# Exploring a minibinder's interface with acyl carrier protein

The starting design is a 65-residue minibinder that lays two helices against a chordate acyl carrier protein. Its nonpolar side chains meet a hydrophobic strip on a target helix, while basic side chains reach the surrounding acidic residues. All structures and changes in binding described here come from computation, not measurement.

Target sequence: LPLQVSGTFLQFVRHSSGEPLSLDSIKERVLYVLKLYDKIDPEKLTVNSHFMKDLGLDSLDQVEIIMAMEDEFGFEIPDHEAEKLMCPQEIVDYVADRHDVYE

Starting binder sequence: MESAEFQRLEDRYRRLRWRYDFVTDYLRARGGDPRSARRARRLQRRIEAKMRAAEEEMRAAARQQ

The binder's Phe22, Val23 and Tyr26 on helix 1, with Leu43 and Ile47 on helix 2, cover the strip formed by target Leu60, Val63 and Met67. Around them, binder arginines and a lysine pair with target Asp38, Asp58, Glu70, Asp71, Glu76 and Asp79. Each round makes replacements in the best design so far, called the parent, and is compared with it.

## F22A, R39H and A40L

Should F22A with R39H and A40L be considered a gain-of-binding variant? No, it is predicted to lose a great deal of binding.

In the parent, Phe22 rests against target Ser59 and Val63, Arg39 pairs with target Asp38, and Ala40 just grazes target Leu60. The variant has no reliable placement on the target. Removing the ring may leave a hollow, but the three replacements cannot be judged separately here.

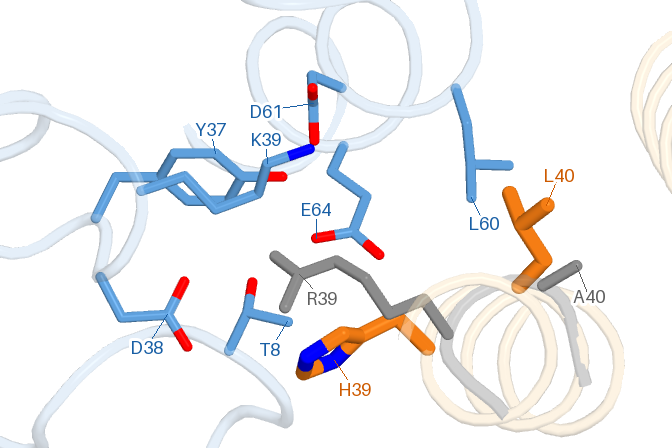
R39H and A40L with the variant laid onto the parent's pose, showing old side chains in gray, new ones in orange, and target residues including Asp38, Lys39 and Leu60 in blue. These views use one predicted model apiece and draw its polar contacts as dashes; only those that persist from model to model count as bonds in the text.

## E10L, D21N and G31I

Is it true that E10L, D21N and G31I together would impair recognition of the target? Not true; predicted recognition stays about steady.

Binder positions 10 and 21 lie in helix 1 and position 31 in a loop, and none keeps a consistent target contact before or after. Binder Arg39 gains a salt bridge to target Asp58 without evident benefit, and the parent is kept.

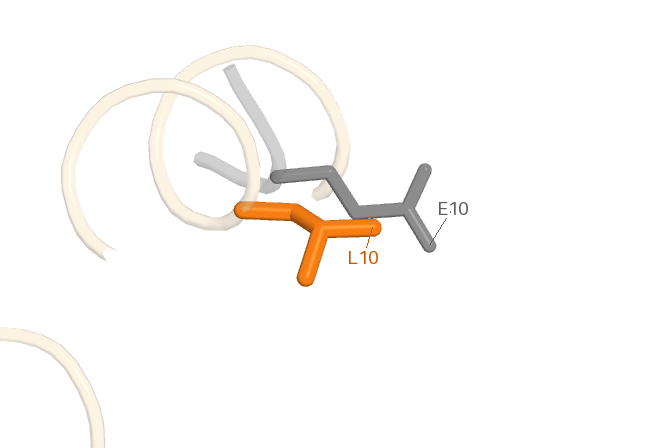
E10L, with no target residue near enough to be drawn.

## F22I, A40R and L43F

True or false: combining F22I, A40R and L43F strengthens binding. False; modelled binding gets far weaker.

The parent's Leu43 nestles among target Leu60, Val63, Glu64 and Met67, with binder Phe22 and Ala40 bordering the same strip. No dependable pose emerges for the variant. Larger side chains at 40 and 43 could crowd this surface, while isoleucine may cover less of it than the ring at 22.

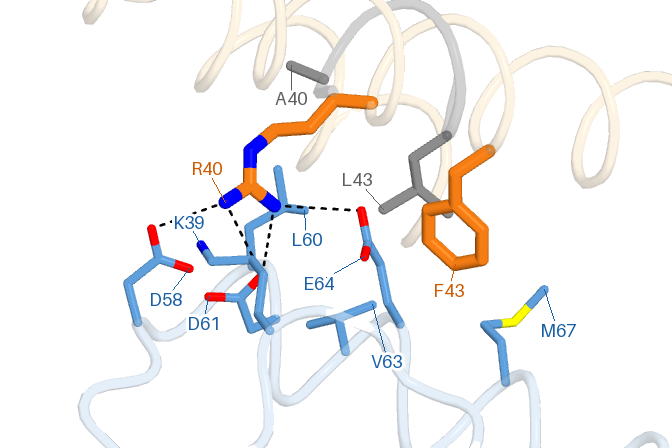
L43F and A40R beside target Leu60, Val63, Glu64 and Met67.

## F22G

Should you prioritize F22G when choosing which binders to make? No, deprioritize it; expected binding falls sharply.

This replacement isolates binder position 22. Glycine removes the ring that covers target Ser59 and Val63, and the binder's placement becomes uncertain. Lost packing is a likely cause, and glycine's flexibility may also loosen helix 1.

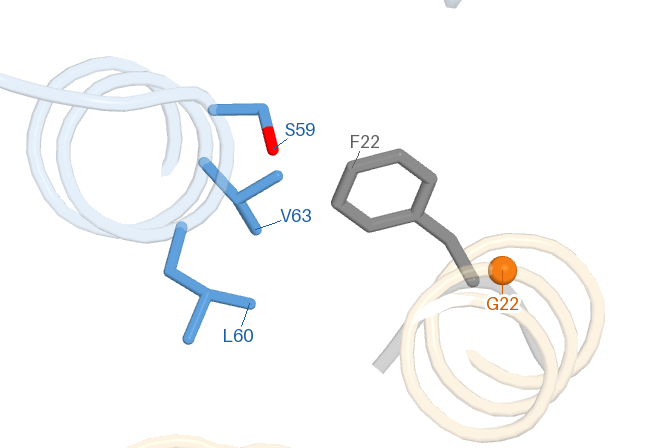
F22G with target Ser59, Leu60 and Val63.

## R15Y

True or false: R15Y would cost the binder some of its binding. True, and the predicted loss is large.

Arg15, on binder helix 1, lies along target Glu76 and forms a salt bridge with it. The tyrosine variant yields no trustworthy arrangement, so its contacts cannot settle the cause. A rigid aromatic ring may fit poorly against this target loop; the result does not establish that the charge is needed.

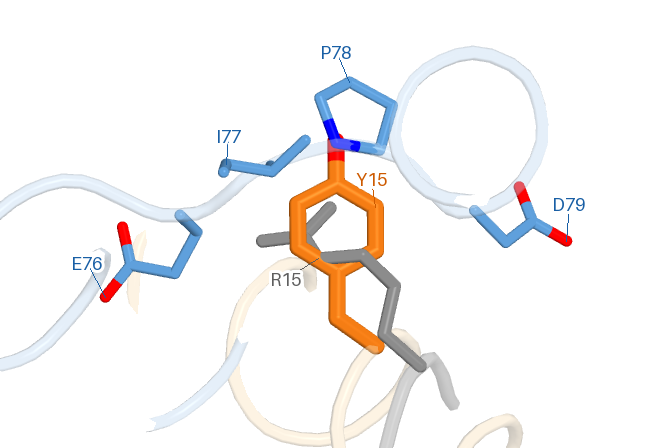
R15Y near target Glu76, Ile77, Pro78 and Asp79.

## V23F

With V23F, does the binder become less sticky toward the target? Yes, it is predicted to be much less sticky.

The binder's compact Val23 sits against target Leu60. Phenylalanine is also hydrophobic, yet it leaves the binder without a convincing pose. There is probably too little room between the helices for so large a side chain.

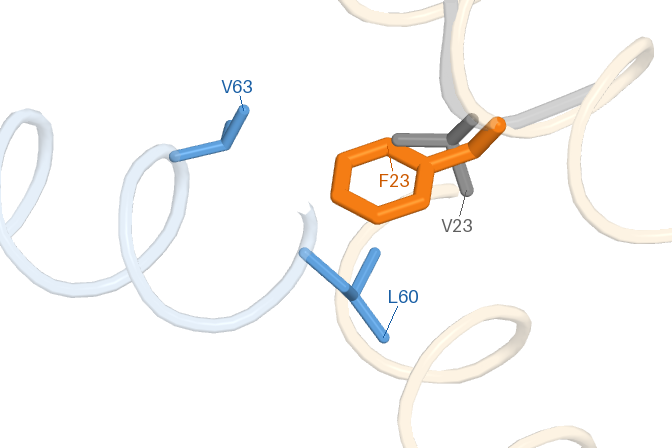
V23F laid onto the parent's pose, with target Leu60 and Val63.

## F22I, R39Q and R42D

Does F22I with R39Q and R42D count as a gain-of-binding variant? No, it loses binding in the prediction.

Binder Ile22 only brushes target Val63, where phenylalanine covers both Ser59 and Val63. Binder Asp42 gives up arginine's contact with target Gly7 and Thr8, and the salt bridges from binder Arg30 to target Asp58 and from binder Arg46 to target Asp71 disappear.

Meanwhile, binder Gln39 trades the bridge to target Asp38 for hydrogen bonds to target Tyr37, Lys39 and Asp61, and touches Leu60. The losses appear to outweigh these new contacts.

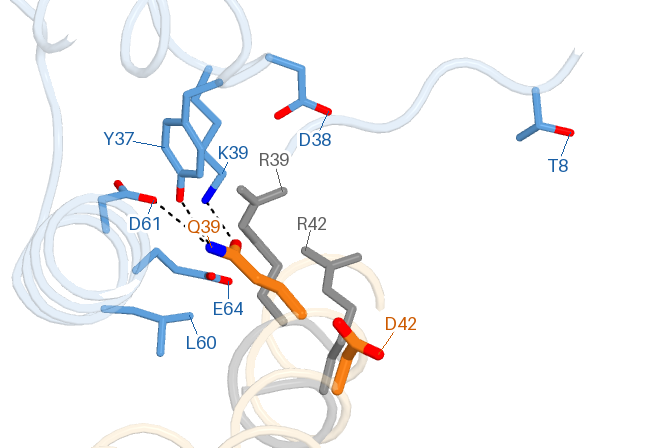
R39Q and R42D among target residues including Thr8, Tyr37, Lys39 and Asp61.

## L43N

L43N would impair recognition of the target: is that true? True, predicted recognition is severely impaired.

Leu43 extends from binder helix 2 to target Leu60, Val63, Glu64 and Met67. With asparagine there, no well-defined complex is found. Its shorter, polar side chain presumably fills the site poorly and sheds water without finding good hydrogen-bond partners.

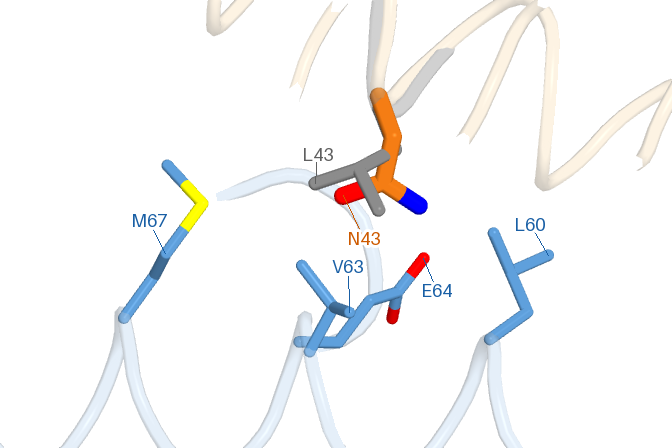
L43N laid onto the parent's pose, with target Leu60, Val63, Glu64 and Met67.

## R39Q

True or false: R39Q alone strengthens binding to the target. True, computed binding improves.

Arg39, on binder helix 2, pairs with target Asp38 but also brings its positive charge close to the target's Lys39. Glutamine instead hydrogen-bonds to target Tyr37, Lys39, Asp61 and Glu64 and leans on Leu60. A neutral amide can both donate and accept hydrogen bonds, which probably suits this patch of mixed charges.

The earlier setback with F22I and R42D therefore seems to come from one or both of those companions. R39Q is carried forward as the new parent.

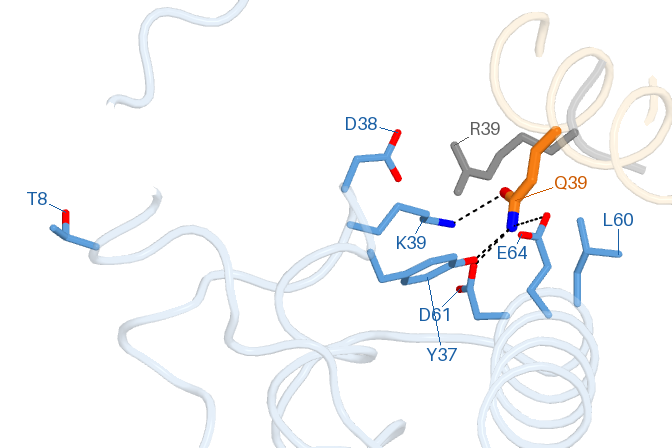
R39Q with target Tyr37, Asp38, Lys39, Leu60, Asp61 and Glu64.

## R42E

Should you prioritize adding R42E? There is no particular reason to; predicted binding is about the same.

In this parent, Arg42 on helix 2 forms a salt bridge with target Glu64. Glutamate makes no lasting contact, and binder Arg46 also loses its bridge to target Asp71. These pairings may be too exposed to water to contribute much. The parent keeps Arg42.

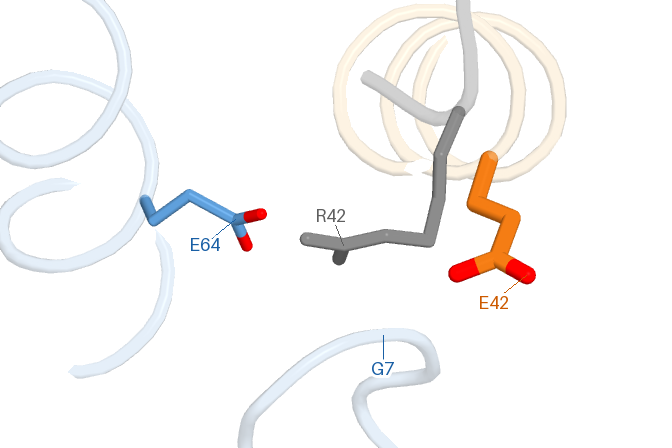
R42E near target Gly7 and Glu64.

## M1G, R15L and W18S

True or false: M1G, R15L and W18S together would cost the binder some binding. False; it is predicted to gain binding.

Binder Leu15 gives up arginine's salt bridge but still touches target Glu76, and now also Pro78 and Asp79. Binder Ser18 hydrogen-bonds to target Asp79, against which tryptophan merely rests. Binder position 1 has no stable contact either way.

A closer fit to this stretch of the target plausibly explains the gain, though no single replacement can take the credit. All three join R39Q in the new parent.

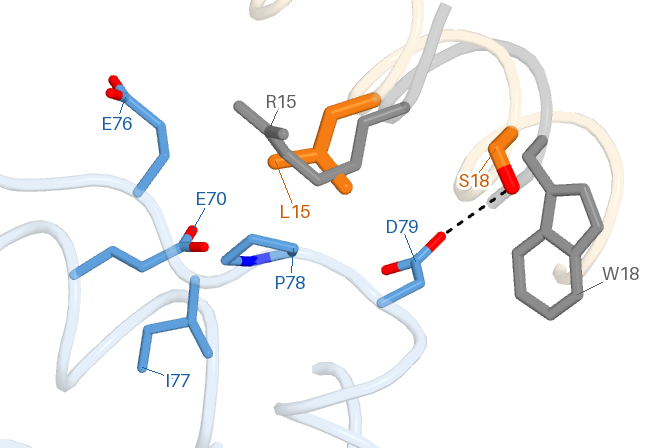
R15L and W18S beside target residues including Glu76, Pro78 and Asp79.

## R12Y, V23S and K50N

With R12Y, V23S and K50N, does the binder become less sticky? Yes, far less sticky in the model.

In the parent, Arg12 pairs with target Glu76, Val23 meets target Leu60, and Lys50 lies across target Met67 while pairing with Asp71. The variant cannot be placed with confidence. It removes positive charges facing an acidic surface and makes a hydrophobic contact polar, and any of these changes could contribute.

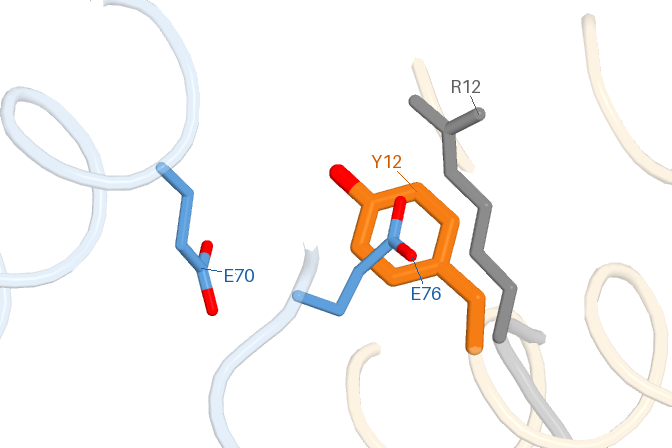
R12Y with the variant laid onto the parent's pose, near target Glu70 and Glu76.

## R19S, F22L and V23E

Should R19S with F22L and V23E be considered a gain-of-binding variant? No, computed binding drops steeply.

Binder Arg19 bridges to target Glu70 and Asp79, hydrogen-bonds to the backbone of Ile77 and touches Met67. Serine is too short to span these partners. The other replacements remove the ring over target Val63 and put a charge where valine meets target Leu60. All are plausible liabilities, but they come together, and the variant has no settled pose to inspect.

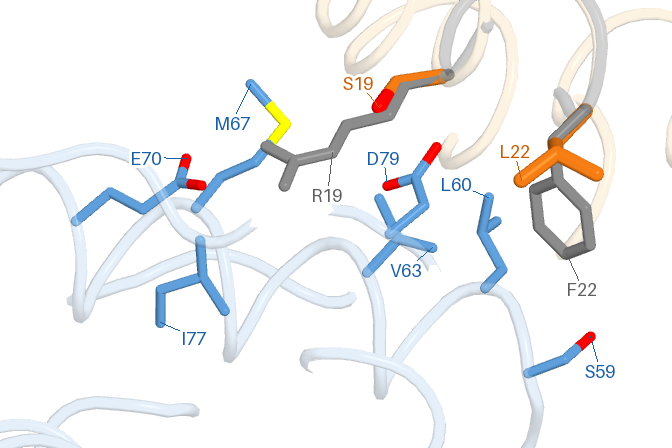
R19S and F22L laid onto the parent's pose, with target residues including Val63, Met67, Glu70 and Asp79.

## R12K

Is it true that R12K would impair recognition of the target? Not true; recognition is expected to hold about level.

Like arginine, lysine at this helix 1 position lies against target Glu76 and forms a salt bridge with it. Either long, positive side chain seems adequate. With no clear gain, the parent retains Arg12.

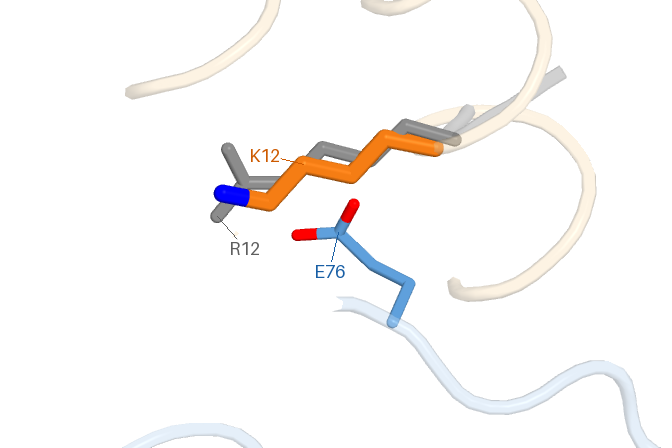
R12K beside target Glu76.

## Y26N

True or false: Y26N strengthens binding to the target. False; predicted binding gets much weaker.

Binder Tyr26 hydrogen-bonds to target Asp58 and covers both Asp58 and Leu60. Asparagine still touches Leu60 but bonds to target Ser59 instead. Elsewhere, binder Leu43 loses target Leu60 while binder Arg19 gains target Val63. This suggests a shift in seating, with tyrosine's reach helping to hold the original fit.

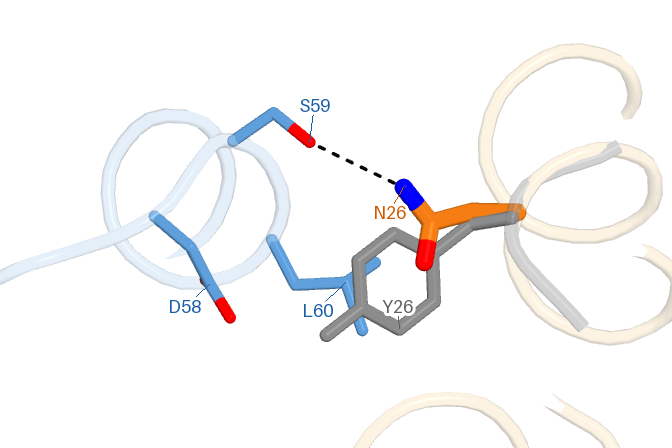
Y26N with target Asp58, Ser59 and Leu60.

## E2Y

Does E2Y deserve priority when you choose binders to make? Not particularly; modelled binding is essentially unchanged.

Position 2 lies at the start of binder helix 1, where neither glutamate nor tyrosine engages the target consistently. That probably explains why such different chemistry matters so little. The replacement is not kept.

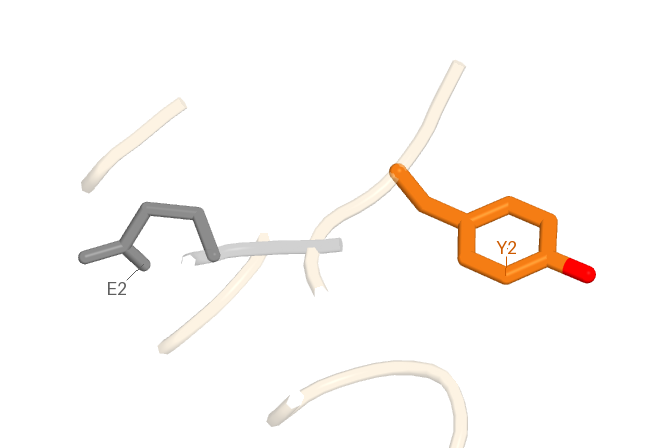
E2Y with the parent laid onto the variant's pose and no target residue close enough to draw.

## R42E in the parent with M1G, R15L, W18S and R39Q

True or false: R42E would cost this parent some of its binding. False; binding is predicted to be retained at about the same level.

Here binder Arg42 hydrogen-bonds to the backbone of target Ser6 and rests on Thr8, whereas glutamate only skims target Gly7. The arginine's partners vary between parents, suggesting a mobile side chain at the rim. The parent stays as it is.

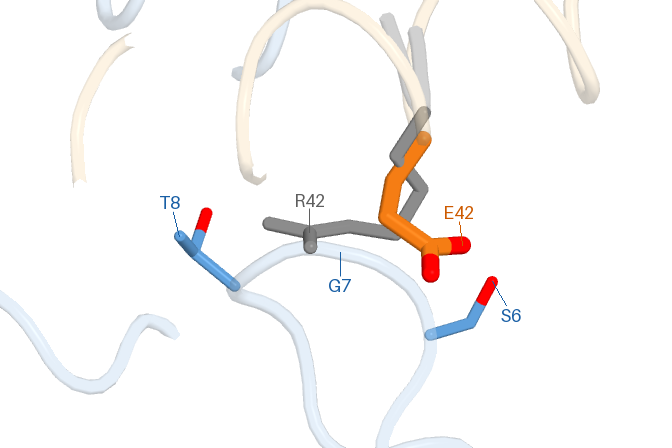
R42E near target Ser6, Gly7 and Thr8.

## R42L

With R42L, does the binder become less sticky toward the target? No, it is expected to be about equally sticky.

Leucine loses the arginine's contacts with target Ser6 and Thr8 and finds no regular partner. Positive, negative and nonpolar side chains thus fare alike at binder position 42, implying that it contributes little. Leucine is not adopted.

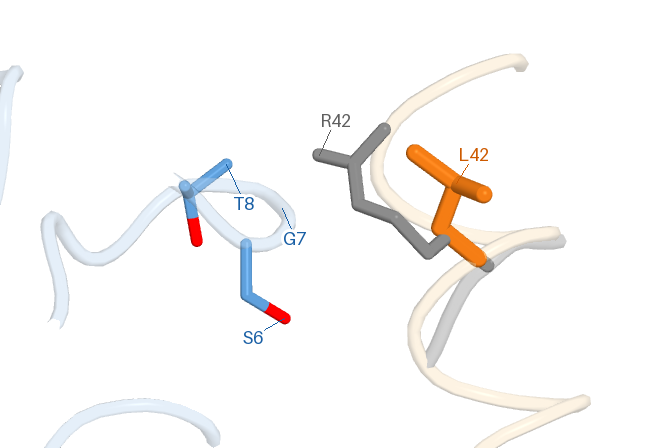
R42L near target Ser6, Gly7 and Thr8.

## F22Y, Y26H and R30S

Is F22Y with Y26H and R30S a gain-of-binding variant? No, it suffers a large predicted loss.

Binder Tyr22 keeps contact with target Val63 but not Ser59. Binder His26 still touches target Leu60 but hydrogen-bonds to Ser59 instead of Asp58, and binder Ser30 loses arginine's salt bridge to that same aspartate. Farther away, binder Leu15 parts from target Glu76 and Asp79.

As with Y26N, binder Leu43 leaves target Leu60 and binder Arg19 meets target Val63. Releasing target Asp58 may shift the binder in both cases, although this round isolates no single cause.

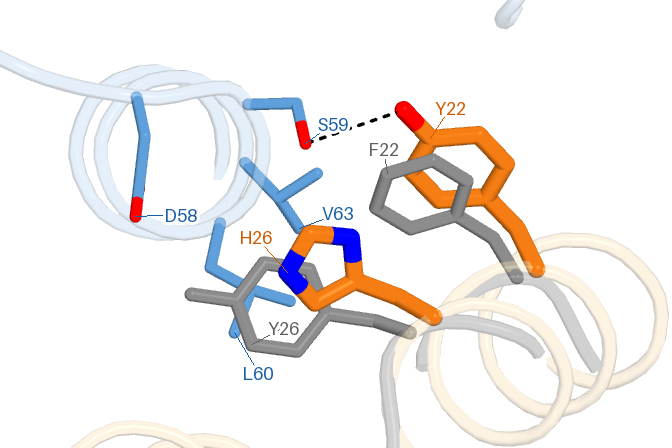
Y26H and F22Y with target Asp58, Ser59, Leu60 and Val63.

## The design with M1G, R15L, W18S and R39Q

The best design overall carries these four replacements. It is predicted to bind far better than the starting design, and its interface is modelled with confidence.

Final binder sequence: GESAEFQRLEDRYRLLRSRYDFVTDYLRARGGDPRSARQARRLQRRIEAKMRAAEEEMRAAARQQ

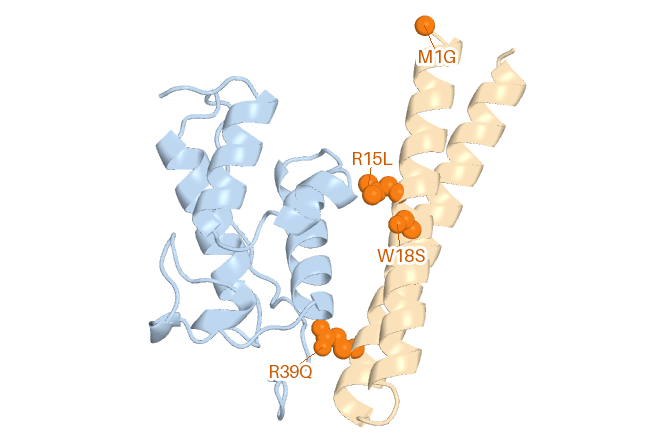
The whole final complex, with the target in pale blue, the binder in pale orange and the side chains that differ from the start as orange spheres.

## What this target wants from a binder

The predictions favor a closely fitted hydrophobic center over target Leu60, Val63 and Met67. On the binder, that means phenylalanine at 22, compact valine at 23 and leucine at 43. Removing the ring at 22, adding one at 23 or making 43 polar each causes a large predicted loss. Beside them, binder Tyr26 appears valuable for reaching target Asp58 while covering Leu60.

Around this center, the favored design keeps binder Arg12, Arg19, Arg30, Arg46 and Lys50 facing target acids. Lysine serves about as well at 12. The evidence for 19, 30 and 50 comes only from contacts and combined replacements, and 46 is never replaced.

Salt bridges are not favored everywhere. At binder position 39, near the target's own Lys39, the predictions prefer neutral, hydrogen-bonding glutamine to arginine. Near target Pro78 and Asp79, they favor the combination containing binder Leu15 and Ser18, while tyrosine at 15 is one to avoid. The replacements tried at binder positions 2, 10, 21 and 31, and glutamate or leucine at 42, make little difference. Overall, the predictions favor preserving the center and matching each edge residue to the shape and charge of its target neighbors.